The target is the excinuclease ABC, C subunit-like protein from Halomonadaceae.

Target sequence: MAEDDRDAPAQRWYLYLVETAAGALYTGVTTDVARRFREHRDGKRGARALRGKGPLTLRHAEYVGGHGEALRQEAALKKLSPAAKRAWLAQRESEPTSS

Starting minibinder: HINRPFTEEDGRQIMEDAVDEYKDLYDDPEKFLSALYYVARPLVKEAGISASVLKEMIEVVREMKDEILEKYGKEYEKSVDDLVKAMEKLQ

Predicted complex (target, then binder):
């Protein structure tokens, strides 16, 4: 009755990519990109795959919406080959605003 | 072609991130555990991951069980075990 389940599941979800020193791209989703990137960089609460792979670079972040949609996009990105993932990233980064 | 097989490491990374992220999002352990189930379910049902990928995602839950119980309390050990059983049924 006093339960309010909307707070956590209704959070705004972002898709992001982090690059390792070796050039590998890690994809993830989060509700707070700055916090999650800091956790990865500091290693304490970051992904095990990123530990010791620094320096890390936050290459991209974009708003997705709900949790389920963010997970679907994360999974789709993880299925891309390394070359395809870099092409995807380049598309996002190099979209100029020309007028 | 731009697609590659979804790997066991991909599944592990997704589940590790989910455990870490959702510990910060959910105060209620049952909602936390439910959210983890709904990480695995669409990957099986929609992305078509293999049984071996799902098994590795389940192993992440087992490996991180102590961290989960440290956050929520040891009384939830059966609930974590029940999550594992529910994920196994997705096969």
């Amino acid at each position: 009755m006093a339960e309010d389940d909307r707070d956590a599941p209704a959070q705004r979800w972002y898709l992001y990519l982090v690059e390792t020193a070796a050039g590998a791209l890690y994809t993830g989703v989060t509700t707070d990109v700055a916090r999650r990137f800091r956790e990865h960089r500091d290693g304490k609460r970051g992904a095990r795959a990123l530990r010791g792979k620094g320096p890390l670079t936050l290459r991209h972040a974009e708003y997705v919406g709900g949790h389920g949609e963010a997970l679907r996009q994360e999974a789709a990105l993880k299925k891309l080959s390394p070359a395809a993932k870099r092409a995807w990233l380049a598309q996002r980064e190099s979209e100029p605003t020309s007028s | 072609h731009i697609n590659r097989p979804f790997t066991e490491e991909d599944g592990r990374q997704i589940m590790e991130d989910a455990v870490d992220e959702y510990k910060d999002l959910y105060d209620d352990p049952e909602k936390f555990l439910s959210a983890l189930y709904y990480v695995a379910r669409p990957l099986v049902k929609e992305a078509g991951i293999s049984a071996s990928v799902l098994k590795e995602m389940i192993e992440v839950v087992r490996e991180m069980k102590d961290e989960i119980l440290e956050k929520y309390g040891k009384e939830y050990e059966k609930s974590v075990d029940d999550l594992v059983k529910a994920m196994e049924k997705l096969q």

Every structure and binding outcome here comes from prediction, and none has been measured.

Carrying E21→N in helix 1, the binder is predicted to attach about as firmly as the starting design, which remains the incumbent. The glutamate rests against target W13 and T30, hydrogen-bonds to T30 and T31, and forms a salt bridge with R35. Asparagine trades these for hydrogen bonds to the target's R36 and V29 backbone, so the charge looks dispensable if other polar contacts replace it.

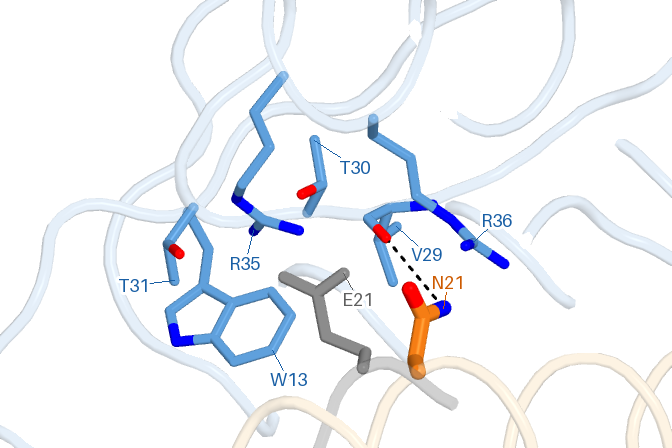
E21→N is shown near target W13, V29, T30, T31, R35 and R36, with the old side chain gray, the new one orange and target residues blue. Dashes in these pictures mark polar contacts in a single prediction; the description keeps to bonds found in a majority of the models.

With E21→G, the modelled binder holds the target less firmly than the incumbent does. No reliable bound arrangement emerges, but glycine has no side chain to reach target T30, T31 or R35, and it tends to loosen a helix.

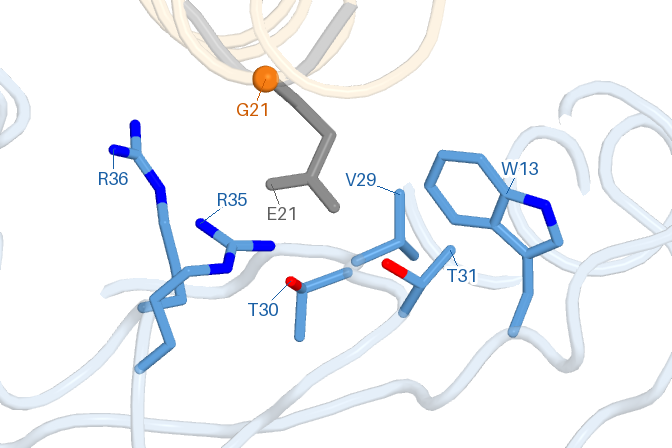
E21→G is laid onto the incumbent's pose beside target W13, T30, T31 and R35.

A quick look at D20→R, one residue earlier: it seems to hurt predicted binding. The aspartate forms a salt bridge with target R36. The candidate cannot be placed with confidence, though a plausible problem is that arginine brings positive charge to an already arginine-rich surface.

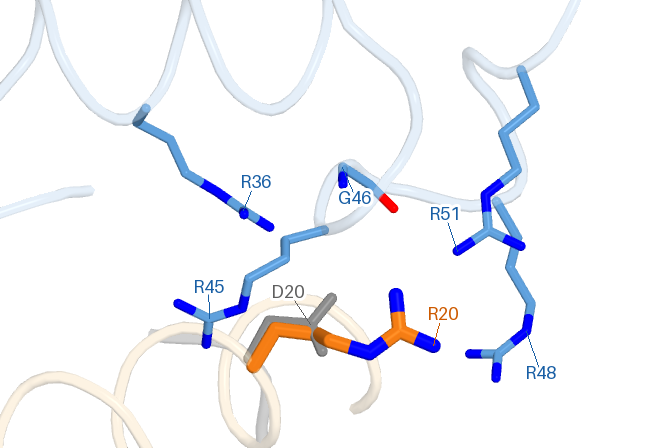
D20→R is overlaid on the incumbent's pose near target R36, R45, R48 and R51.

For I2→V, in the binder's N-terminal loop, the computed verdict is roughly neutral, and the incumbent stays. Isoleucine only grazes target K79, L80, S81 and A84, so there may be little to lose by trimming it. The candidate's docking is uncertain, which leaves that reading tentative.

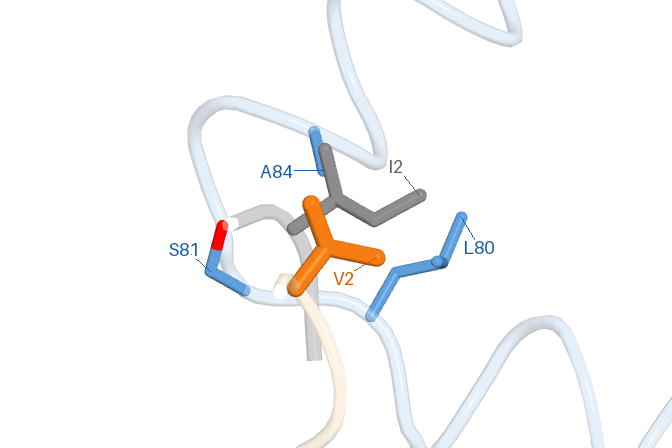
I2→V appears beside target L80, S81 and A84.

Swapping in E21→R is expected to leave a weaker binder. There is no dependable structure to read new contacts from. Arginine can donate hydrogen bonds, but it is probably a poor replacement for an acid that pairs with target R35 and lies near R36.

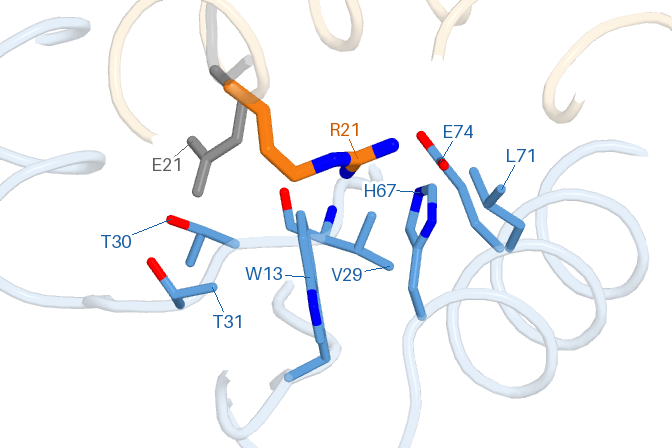
E21→R is laid onto the incumbent's pose among target W13, T30, H67, L71 and E74.

The predicted consequence of E21→L is weakened binding, with the binder's placement unresolved. Leucine suits a helix and could in principle cover target W13, but its side chain cannot hydrogen-bond. Taken together, the variants suggest that binder position 21 needs a hydrogen-bond acceptor, which glutamate and asparagine offer and glycine, arginine and leucine do not.

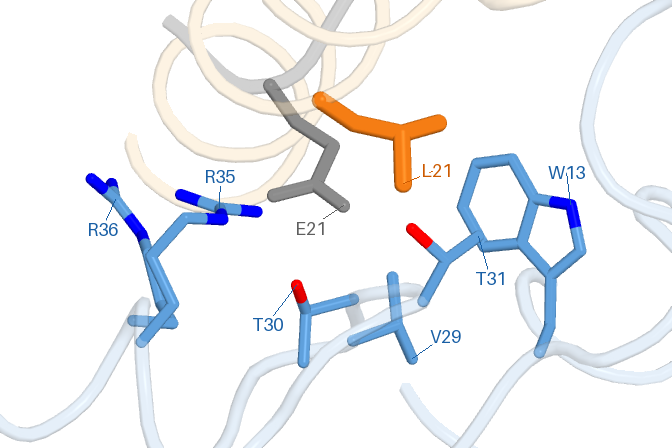
E21→L is shown with target W13, T30, T31, R35 and R36.

Carrying L43→Y in helix 2, the binder is predicted to attach far more firmly, and this candidate becomes the incumbent. Leucine hardly reaches target A75. Tyrosine lies against it and hydrogen-bonds to both its backbone and target E74, while binder F6 gains contact with target K78. The likely advantage is a longer side chain that spans the gap and delivers a hydroxyl to polar partners.

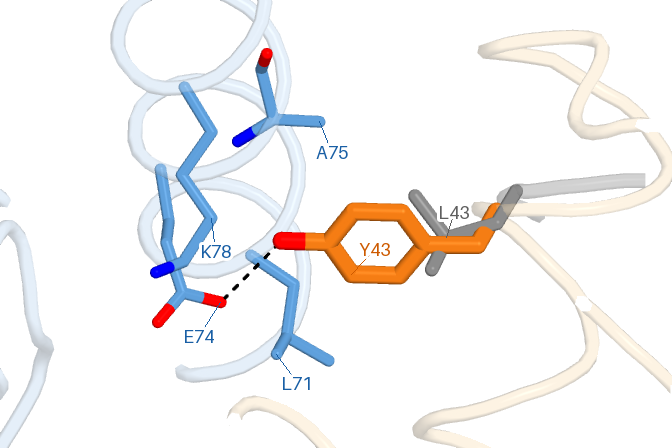
L43→Y faces target L71, E74, A75 and K78.

With R4→M, the modelled binder holds on less firmly than the Y43 incumbent. This loop arginine hydrogen-bonds to the target backbone at K78 and L80, pairs backbone to backbone with K79, and touches L80 and S81. Methionine merely brushes target K79, and the binder docks differently. Arginine's donor groups probably help anchor the loop at the end of the target helix.

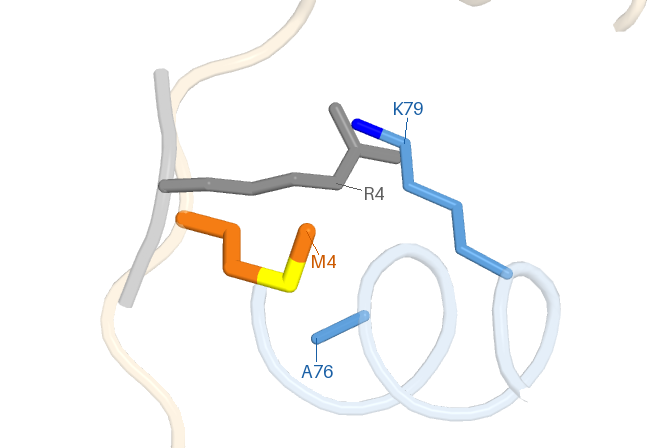
R4→M is shown near target A76 and K79, with the old binder laid onto the new pose.

A quick look at D17→S in helix 1: it seems to reduce computed binding. Aspartate hydrogen-bonds to target Y26 and forms a salt bridge with R36, whereas serine manages only a hydrogen bond to R36. Binder R4 also loses its hold on target L80. Serine may be too short to link two partners.

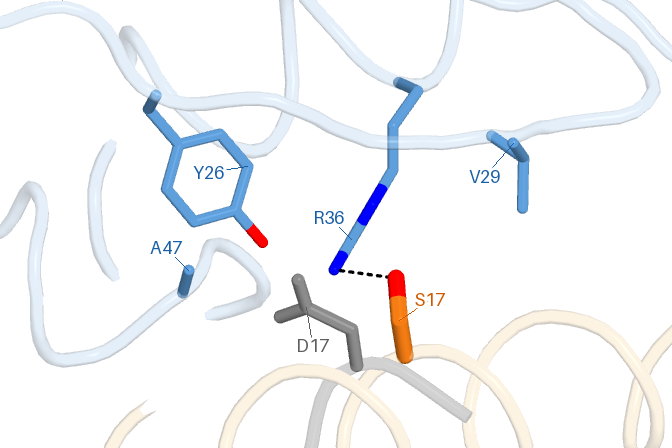
D17→S sits among target Y26, V29, R36 and A47.

For F6→S, in the N-terminal loop, the predicted verdict is a large loss. The phenyl ring lies across target A75, K78 and K79, and lysines offer considerable nonpolar surface along their stems. No trustworthy complex is obtained, but a small polar serine presumably cannot cover that patch.

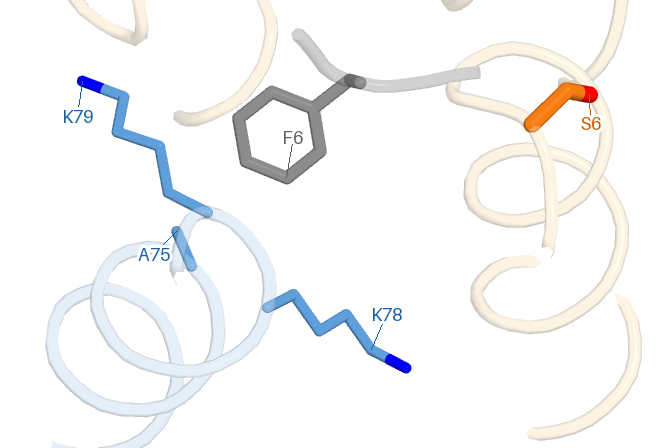
F6→S is overlaid on the incumbent's pose against target A75, K78 and K79.

Swapping in D20→S is expected to leave a much weaker binder, and its bound position is unclear. In this incumbent the aspartate only skims target R36, R45 and G46, so direct contacts do not explain the size of the drop. Since arginine also fared worse here, general attraction between the acid and this basic surface may matter.

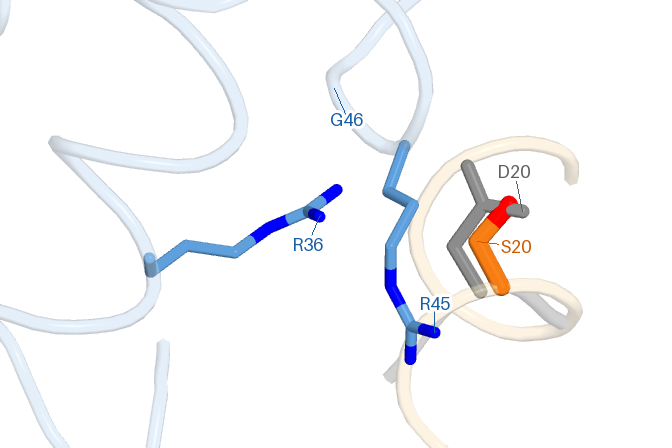
D20→S is laid onto the incumbent's pose near target R36, R45 and G46.

The computed consequence of P42→F in helix 2 is greatly strengthened binding, so F42 joins Y43 in the incumbent. Proline scarcely meets target L71, while phenylalanine settles against both L71 and R72. Binder Y38 also comes to rest on target H67 and L71, and binder D20 gains a salt bridge with target R48. More buried surface is one likely cause, and removing a proline from the helix may help too.

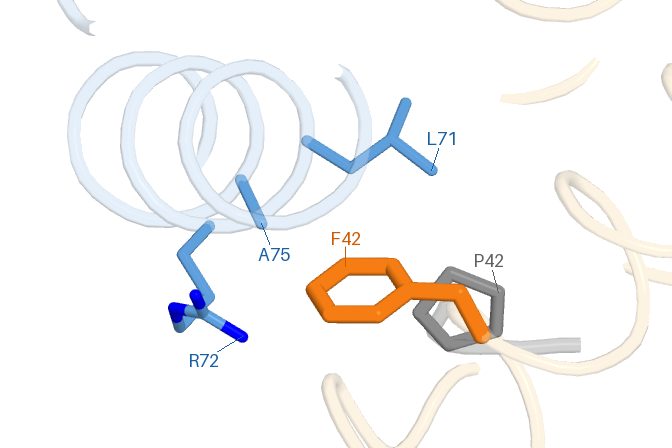
P42→F appears with target L71, R72 and A75.

Carrying E16→Y in helix 1 and A47→E in helix 2, the binder is predicted to attach far less firmly. Y16 keeps the old contact with target R48 and adds a hydrogen bond to it. E47 turns alanine's glancing contacts into packing against target A75 and a salt bridge with K79.

Elsewhere, binder R4 shifts its packing from target S81 to K79, binder Q13 loses its hydrogen bond to target K78, and binder D20 loses its bridge to target R48. Those losses may outweigh the local additions, but neither mutation can be blamed alone.

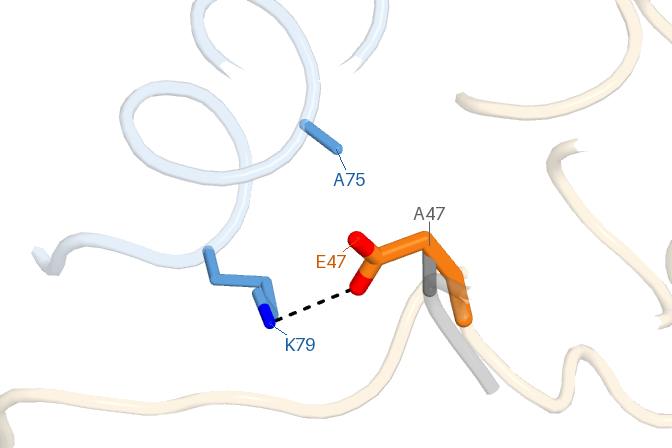
A47→E is shown beside target A75 and K79.

With Q13→Y in helix 1, the modelled binder holds the target less firmly. Both side chains contact target Y26 and A49, but only glutamine hydrogen-bonds to K78. Target R48 also exchanges its salt bridges with binder D20 and E67 for one with binder E16, and binder L25 picks up target Q11. The missing hydrogen bond is a reasonable suspect, though the reshuffled charges could contribute.

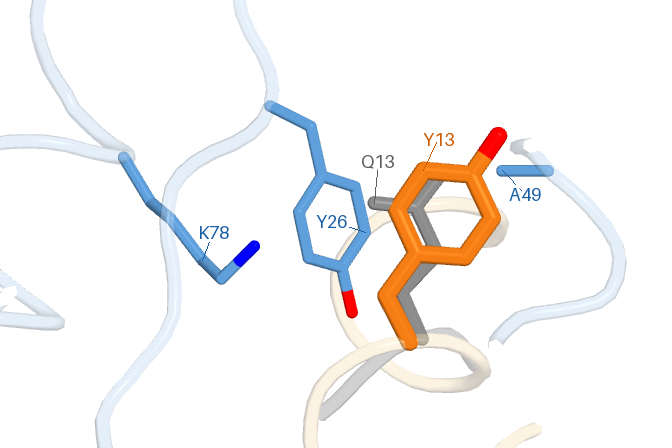
Q13→Y is drawn with target Y26, A49 and K78.

A quick look at D17→N in helix 1 together with V39→T in helix 2: the pair seems to help predicted binding, and both enter the incumbent. Asparagine gives up aspartate's bond to target Y26 and salt bridge with R36, instead hydrogen-bonding to R36 and the V29 backbone. Unlike serine, it still links separate parts of the target. Threonine only grazes target H67 and L71, where valine sat against L71.

Binder I14 gains packing with target E74, binder D20 with target R36, and binder E16 bonds to the backbone of target R48, which loses its bridges to binder D20 and E67. The amide offers an appealing explanation, but neither mutation is tested alone.

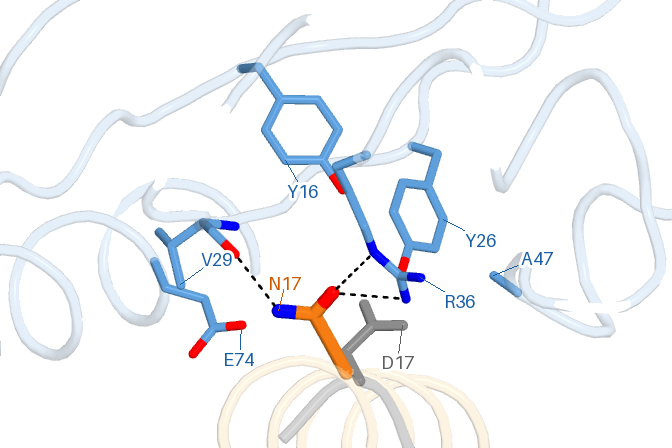
D17→N is shown among target Y16, Y26, V29, R36, A47 and E74.

For I14→Y in helix 1, the computed verdict is a large loss. Tyrosine keeps isoleucine's contacts with target E74 and K78 and adds L71. However, binder F6 comes off target A75, and binder Q13 and Y43 lose their hydrogen bonds to target K78 and E74, respectively. The larger ring probably crowds its neighbours out of position.

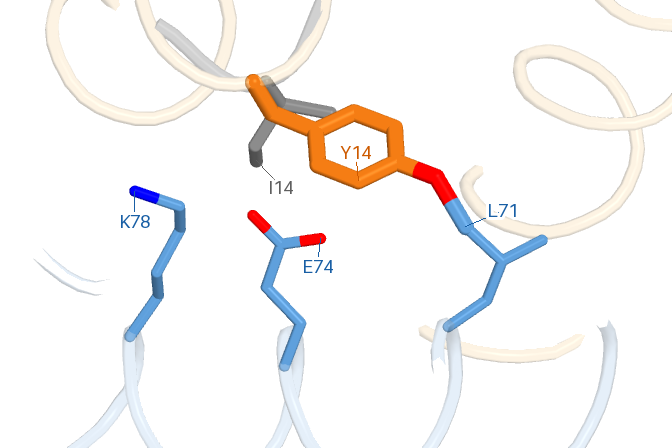
I14→Y faces target L71, E74 and K78.

The best design overall carries D17→N, V39→T, P42→F and L43→Y. It is predicted to bind far better than the start, with a confidently modelled interface.

Final sequence: HINRPFTEEDGRQIMENAVDEYKDLYDDPEKFLSALYYTARFYVKEAGISASVLKEMIEVVREMKDEILEKYGKEYEKSVDDLVKAMEKLQ

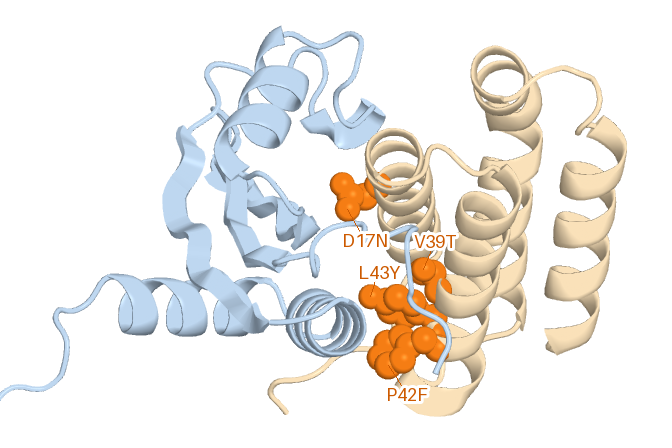
The whole final complex shows the target in pale blue and the binder in pale orange, with side chains that differ from the start as orange spheres.

For this target, the predictions favor aromatic side chains along its L71 to K79 helix: phenylalanine at binder positions 6 and 42, and at 43 a tyrosine that can also hydrogen-bond to target E74. Beside them, they favor a compact hydrophobe at binder position 14, a glutamine at 13 that reaches target K78, and an arginine at 4 to hold the target backbone where that helix ends.

Facing target V29 to R36, the preference is for acids and amides: aspartate at binder position 20, glutamate or asparagine at 21, and a residue at 17 that can link separate partners, with asparagine supported only alongside binder T39. Binder Y22 and L25 cover target W13, and binder D24 pairs with target R35, though these positions are not varied.

The predictions argue against positive charge at binder positions 20 and 21, glycine or leucine at 21, serine at 6, 17 or 20, methionine at 4, and tyrosine at 13 or 14. Extra bulk appears to pay where a side chain falls short of the target and can grow without disturbing the hydrogen bonds around it.